# Substitutions in an antibody Fv against a Photobacterium protein

The target is a gamma-glutamylcyclotransferase family protein from Photobacterium, possibly a single domain of it. The site spans strands and loops that mix charged and hydrophobic side chains.

Target sequence: MELVFVYGTLRRGESNHALLQHAKCLGEAVVSSGYVLHDLGPYPGVIVDKHSQAPLHGEVYQVDSETFAALDRLEEYPTGYDRELVVTPYGAAWLYVYLHSVTHAPVISNGDWCRR

Starting Fv: VH: EVQLQESGPSLVKPSQTLSLTCSVTGDSITAGYWSWIRKFPGNKLEYMGYIYYNGRADYHPSLKSRISITRDTSKNQYYLQLNSVTTEDTATYYCARGRGSYWGQGTSVTVSS VL: DIVLTQSPATLSVTPGDSVSLSCRASQSIDLFLHWYQQKSHESPRLLIKYVRELFSGIPSRFSGSGSGTDFTLSINSVETEDFGMYFCQQVYNDPYTFGGGTKLEIK

Co-folded model of the target and the binder:
Amino acid sequence: MELVFVYGTLRRGESNHALLQHAKCLGEAVVSSGYVLHDLGPYPGVIVDKHSQAPLHGEVYQVDSETFAALDRLEEYPTGYDRELVVTPYGAAWLYVYLHSVTHAPVISNGDWCRR
Amino acid sequence: EVQLQESGPSLVKPSQTLSLTCSVTGDSITAGYWSWIRKFPGNKLEYMGYIYYNGRADYHPSLKSRISITRDTSKNQYYLQLNSVTTEDTATYYCARGRGSYWGQGTSVTVSS
Amino acid sequence: DIVLTQSPATLSVTPGDSVSLSCRASQSIDLFLHWYQQKSHESPRLLIKYVRELFSGIPSRFSGSGSGTDFTLSINSVETEDFGMYFCQQVYNDPYTFGGGTKLEIK
């Protein structure tokens, strides 16, 4: 079992949430620094920026190996998104970071895909 | 697939500036962040610095006074410039994606008079 | 800077042996440790992320364990292509630093 921090279309009420329909939600969390959330249109992407103090809002799920493989497939790991480990109140959780250009993608300054 | 290739001189004289180019194919250098890492004789690796998606760079504190990492997004290239080199800068220089998920082939640089 | 100390410096083994390589950090780095392999005349390649997560394409005979300050890379049944240098890297704080390496060589 692994923990995954989701910040975009996998969140409750979002278009890909069904991939987590059998996963235990541990709750909401905020990653307080190190990342910038971008609006890619149909989905978001997160970019590493160690100087960022912007929050990143999300939800933490406990996933089995089958679900984790489905998430990797959705994110096209390791070529579409990479995985990084982040500390959350529920433990260390995997975060998908976008691997392609965000040059023309607006920043979601409040760090919350669901309230963009 | 992402590929990185270093290019530049193999010999540089002391006190001169070492300039290296990393050519990237398979993805844009405006995606994620990109690093320079060097390996000294004796197998010591040093993470020199990196350049972010927006062009900001961070440097190892010991190099900060003489290092510059820049880019040209139209060529999909990023650059290392190391000023005032000494023989202690003799190393194999690598460009790499992020913290080291993909590496170039490396280029051997000797600093000698 | 966070210092990573790898031991042993050299490990001589016969193909088929199982081995463990040690990396010790000068302060806690939680799970923020990566392992790299560098074969002769090749560039380093990422083996393991965050102590135990195998990177894409890495054989399952490689595994990692540890947390905090003490970390281990294990190779179950060493193959001839596994000989070379192994480096740990901390990704906890800037500047990111590497261990001094362990040379895995044929006995």

Numbering is sequential along each chain, and residues without a heavy-chain or light-chain label belong to the target. All structures and outcomes here are model predictions, not experimental results. Each trial modifies the template, meaning the best design so far.

## Trial 1: heavy-chain D27E/T30S

Predicted affinity is far lower with heavy-chain D27E/T30S. In the template, heavy-chain Asp27 hydrogen-bonds to His100, and heavy-chain Thr30 to Ser101 and Thr103. These bonds may depend on exact side-chain length and shape, but the variant has no reliable pose to confirm this.

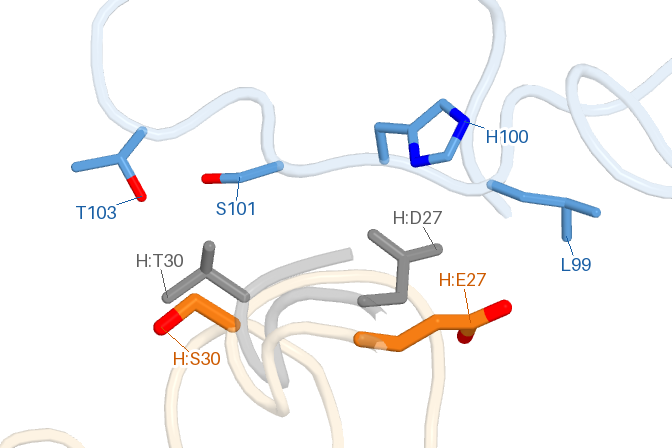
Heavy-chain D27E/T30S, with old side chains gray, new ones orange, and target His100, Ser101 and Thr103 blue. Dashes in these pictures mark polar contacts in a single prediction; the discussion ignores those that don't recur across predictions.

## Trial 2: heavy-chain D58S / light-chain Y96F

Heavy-chain D58S / light-chain Y96F ranks far lower. Beforehand, heavy-chain Asp58 hydrogen-bonds to His51 and light-chain Tyr96 to Lys50. Serine has less reach and phenylalanine lacks the hydroxyl, so both bonds may be lost, though the new complex is too uncertain to inspect.

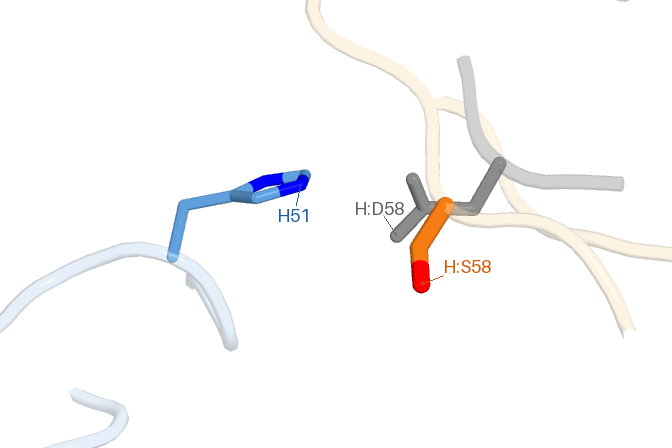
Heavy-chain D58S beside target His51.

## Trial 3: heavy-chain A31G / light-chain Y50F

Heavy-chain A31G / light-chain Y50F is computed to be strongly favorable and becomes the template. Heavy-chain Ala31 rests against His100, whereas glycine only grazes that loop. Light-chain Phe50 keeps the tyrosine's packing against Glu84, Leu85 and Trp94. Elsewhere, heavy-chain Tyr53 gains a hydrogen bond to Asp49, and light-chain Lys49 one to Tyr77. Trimming either side chain may let the Fv settle differently.

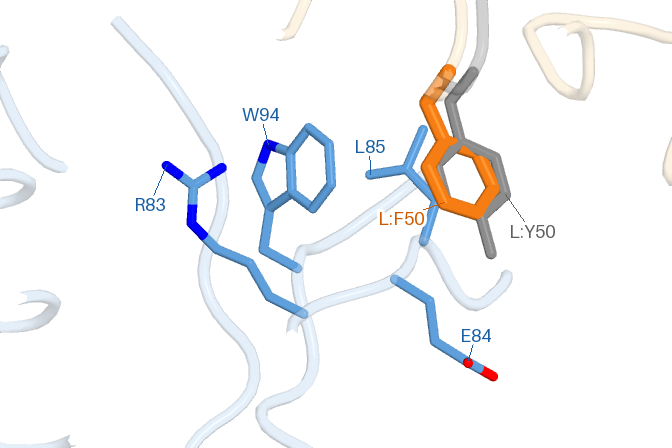
Light-chain Y50F with target Glu84, Leu85 and Trp94.

## Trial 4: heavy-chain Y52K/Y53L

With heavy-chain Y52K/Y53L, the design ranks far lower. Heavy-chain Tyr52 lies along Asp49, Lys50 and His51, while heavy-chain Tyr53 covers Ile47 and Val102 and bonds to Asp49. The variant cannot be placed reliably. Losing both rings while adding positive charge near Lys50 is a plausible cause.

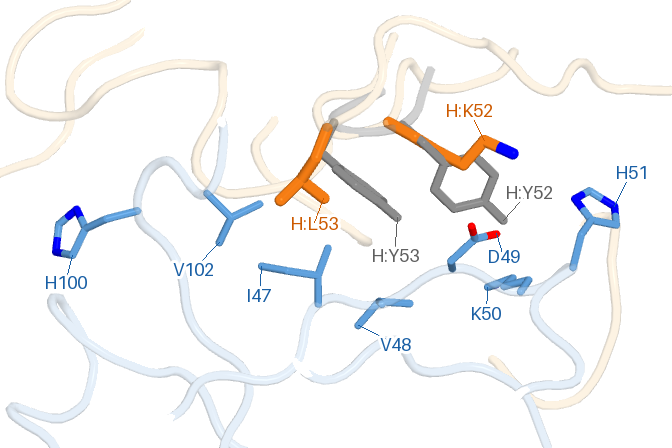
Heavy-chain Y52K/Y53L with target Ile47 through His51 and Val102.

## Trial 5: heavy-chain G31S/R56G

Heavy-chain G31S/R56G is computed to be strongly unfavorable. The serine adds a hydrogen bond to the Leu99 backbone and leans on His100, but heavy-chain Asp27 loses its bond to that histidine. Removing heavy-chain Arg56 also gives up packing and a hydrogen bond with His51. The losses apparently outweigh the gain.

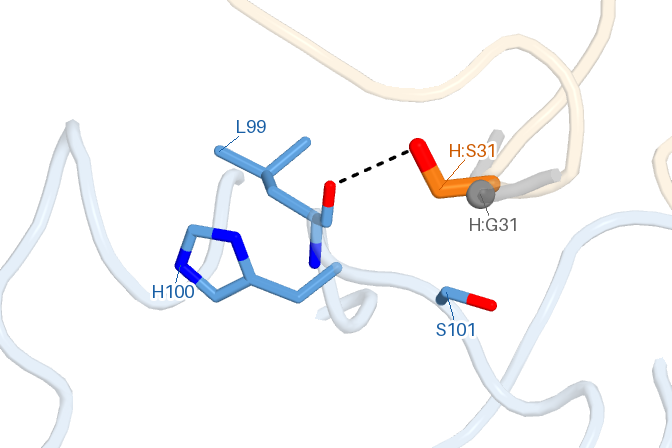
Heavy-chain G31S near target Leu99, His100 and Ser101.

## Trial 6: heavy-chain Y50D / light-chain F55Y

Predicted affinity is higher for heavy-chain Y50D / light-chain F55Y, and both substitutions carry forward. Heavy-chain Asp50 replaces a hydrogen bond to target Lys50 with a salt bridge, although light-chain Tyr96 loses its bond to that lysine. Light-chain Tyr55 packs against Pro78, which phenylalanine only brushes. Charge pairing, closer packing or both could account for the gain.

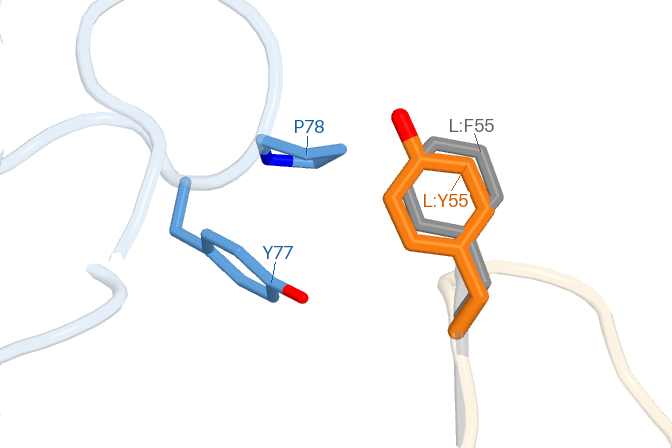
Light-chain F55Y beside target Tyr77 and Pro78.

## Trial 7: heavy-chain G32A/Y52I

Heavy-chain G32A/Y52I ranks lower. Alanine, like glycine, hardly reaches Leu99. Heavy-chain Tyr52 spans Val48, Asp49 and Lys50, but isoleucine meets only Asp49, and heavy-chain Tyr53 loses its hydrogen bond there. A branched side chain seems to cover this stretch less well than a flat ring.

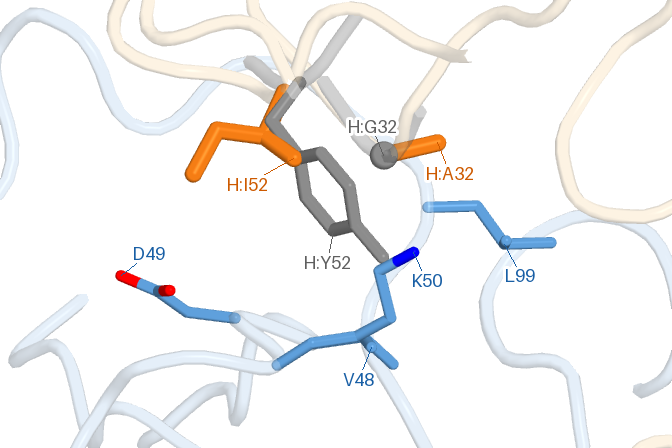
Heavy-chain G32A/Y52I with target Val48, Asp49, Lys50 and Leu99.

## Trial 8: heavy-chain D50E / light-chain R52N

The pair heavy-chain D50E / light-chain R52N is computed to be unfavorable. Glutamate keeps the charge yet loses the salt bridge to Lys50, suggesting that length matters. Asparagine gives up the bridge from light-chain Arg52 to Glu2. Contacts around Asp49 and His51 rearrange, and heavy-chain Arg99 loses its bridge to Glu84.

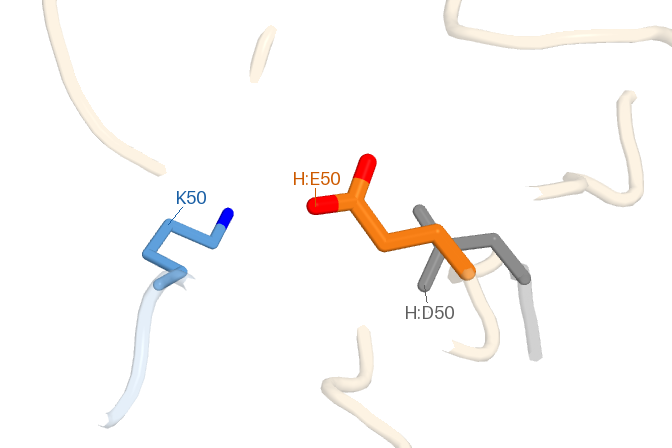
Heavy-chain D50E beside target Lys50.

## Trial 9: light-chain F50Y/S56I

Light-chain F50Y/S56I ranks higher and becomes the template. The restored tyrosine contacts the same residues as phenylalanine. Light-chain Ile56 reaches both Tyr77 and Pro78, where serine meets only Pro78. Light-chain Phe32 gains packing against Leu85 and Val87, while light-chain Lys49 releases Tyr77. Added hydrophobic contact is a likely explanation, though neither substitution is isolated.

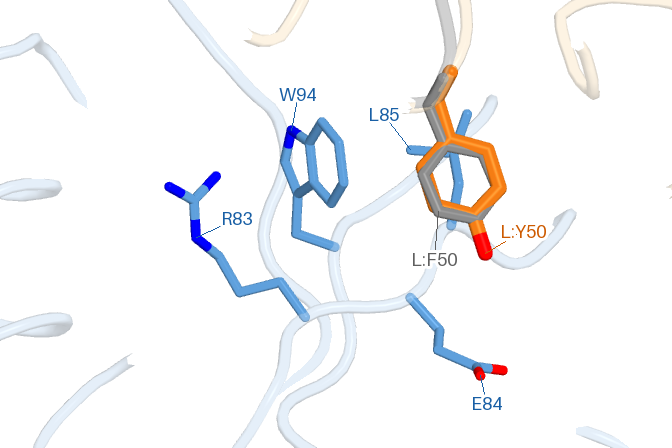
Light-chain F50Y with target Glu84, Leu85 and Trp94.

## Trial 10: heavy-chain R56S / light-chain I56S

Predicted affinity is lower with heavy-chain R56S / light-chain I56S. The heavy-chain serine retains little of the arginine's contact with His51. The light-chain serine keeps Pro78 but loses Tyr77, which light-chain Tyr55 picks up. Either small side chain may leave too much surface uncovered.

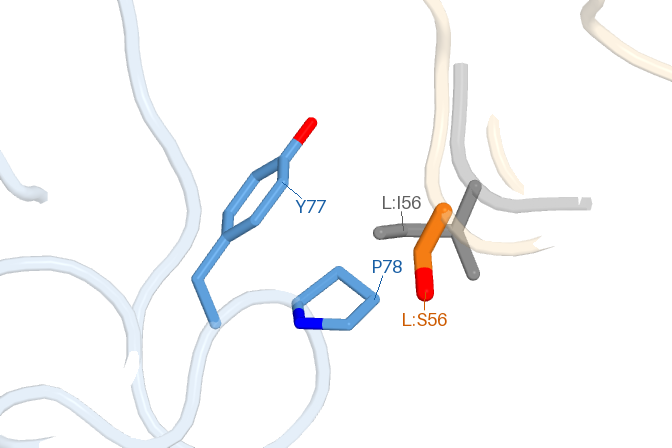
Light-chain I56S near target Tyr77 and Pro78.

## Trial 11: heavy-chain G31H/R99K

Heavy-chain G31H/R99K is computed to be unfavorable. Unlike glycine, histidine bonds to the backbone of Leu99 and Ser101, but heavy-chain Asp27, Thr30 and Arg97 all lose hydrogen bonds to that loop, perhaps through crowding. Lysine also fails to keep the salt bridge from heavy-chain Arg99 to Glu84, despite having the same charge.

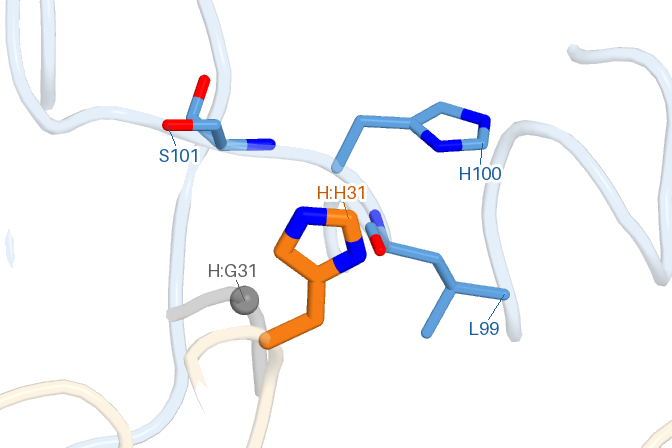
Heavy-chain G31H with target Leu99, His100 and Ser101.

## Trial 12: heavy-chain Y52I/Y53H

The design carrying heavy-chain Y52I/Y53H ranks lower. Isoleucine again keeps Asp49 but loses Val48 and Lys50. Histidine preserves packing against Ile47 and Val102 without the tyrosine's contact and hydrogen bond to Asp49. Both replacements appear to lack the reach of tyrosine.

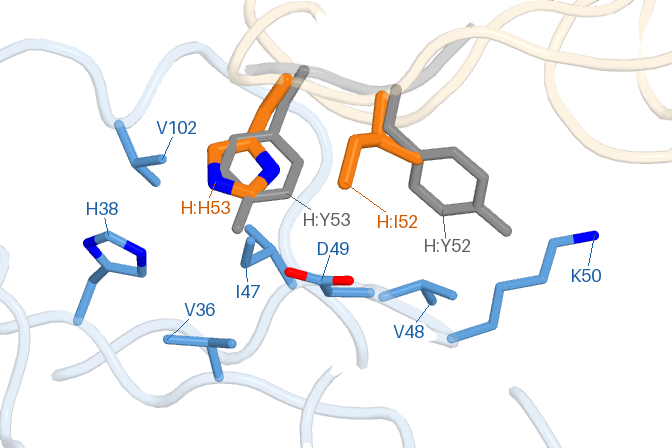
Heavy-chain Y52I/Y53H with target Ile47 through Lys50 and Val102.

## Trial 13: heavy-chain Y52W / light-chain D94W

For heavy-chain Y52W / light-chain D94W, predicted affinity is far lower. Heavy-chain Trp52 keeps the tyrosine's packing partners, whereas light-chain Trp94 trades a salt bridge with Lys50 for a glancing contact. Some packing against His51, Tyr77 and Val87 also disappears. The lost charge pair may matter, as may the added bulk.

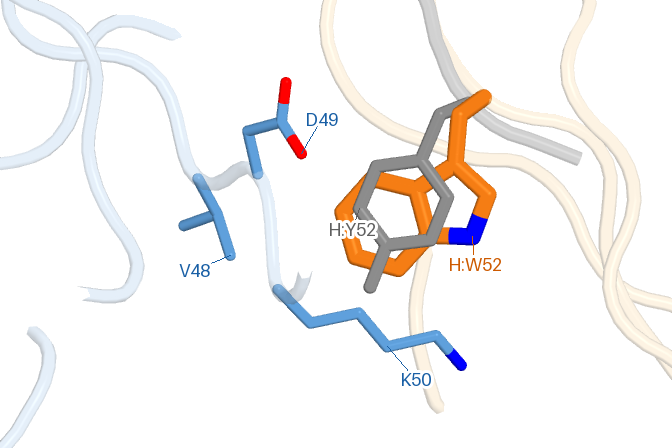
Heavy-chain Y52W beside target Val48, Asp49 and Lys50.

## Trial 14: heavy-chain G31N / light-chain D30K

Heavy-chain G31N / light-chain D30K ranks far lower. In the template, heavy-chain Gly31 merely skims Leu99 through Ser101, and light-chain Asp30 scarcely meets Val87. With no dependable pose for the variant, the contacts do not explain the drop.

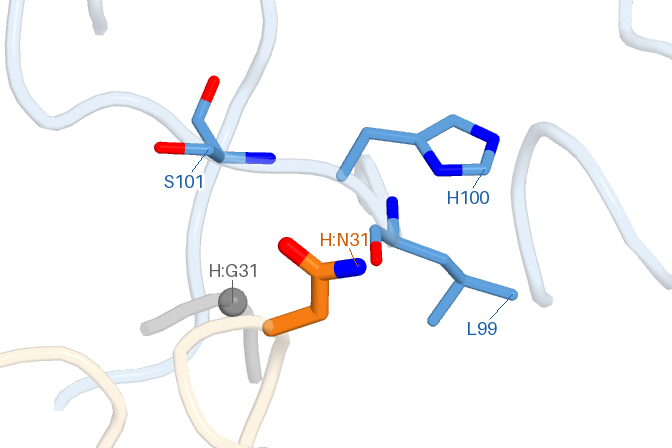
Heavy-chain G31N near target Leu99, His100 and Ser101.

## Trial 15: heavy-chain Y52K / light-chain E53V

Heavy-chain Y52K / light-chain E53V is computed to be strongly unfavorable. Heavy-chain Lys52 replaces ring packing with a positive charge near target Lys50, probably a repulsive arrangement. Light-chain Val53 still touches Trp94 and removes a like charge near Glu2, but forfeits the glutamate's salt bridge to Arg83.

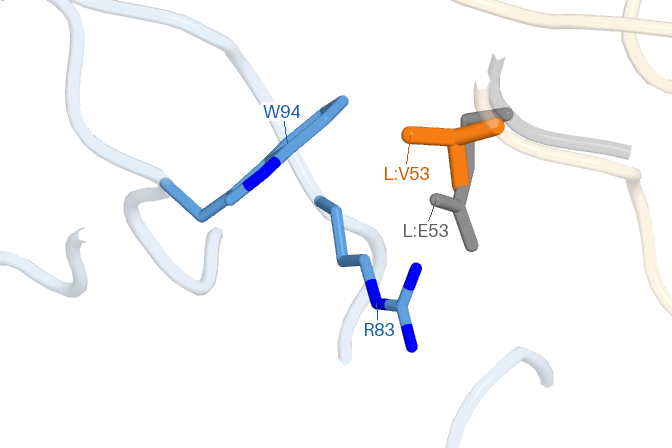
Light-chain E53V with target Arg83 and Trp94.

## The resulting design

The best design is the template from trial 9, which ranks far higher than the start. It carries heavy-chain A31G/Y50D and light-chain F55Y/S56I, with light-chain Tyr50 restored.

Final Fv: VH: EVQLQESGPSLVKPSQTLSLTCSVTGDSITGGYWSWIRKFPGNKLEYMGDIYYNGRADYHPSLKSRISITRDTSKNQYYLQLNSVTTEDTATYYCARGRGSYWGQGTSVTVSS VL: DIVLTQSPATLSVTPGDSVSLSCRASQSIDLFLHWYQQKSHESPRLLIKYVRELYIGIPSRFSGSGSGTDFTLSINSVETEDFGMYFCQQVYNDPYTFGGGTKLEIK

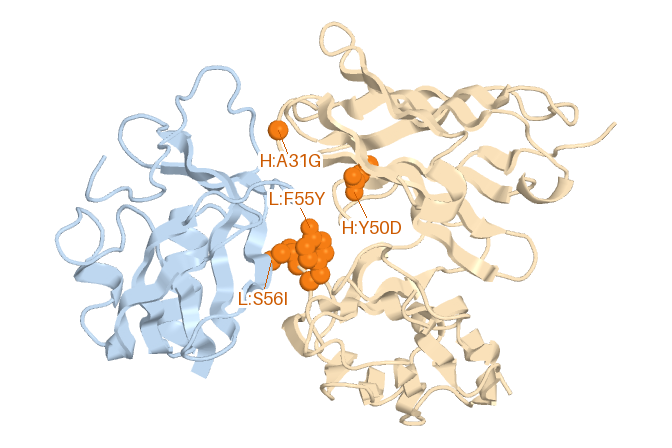
The final complex, with the target pale blue, the Fv pale orange, and side chains that differ from the start as orange spheres.

## What this target wants from a binder

Because substitutions come in pairs, preferences at single positions are inferences.

Around target Lys50 and His51, the predictions favor short acidic side chains, namely heavy-chain Asp50 and Asp58 and light-chain Asp94, with heavy-chain Arg56 lying against the histidine. Heavy-chain Tyr52 and Tyr53 supply broad aromatic cover from Ile47 to Lys50. At the His100 loop, they are complemented by heavy-chain Gly31, which seems to leave room for hydrogen bonds from heavy-chain Asp27, Thr30 and Arg97.

Along the strands, the favored designs pair heavy-chain Arg99 with Glu84, light-chain Lys49 with Asp82, light-chain Arg52 with Glu2, and light-chain Glu53 with Arg83. Either tyrosine or phenylalanine at light-chain position 50 covers Leu85 and Trp94, and hydrophobic light-chain Ile56 suits Tyr77 and Pro78.

The predictions argue against positive charge near Lys50, enlarging heavy-chain Gly31, replacing heavy-chain Tyr52 or Tyr53, and assuming that a side chain of the same charge will keep a salt bridge.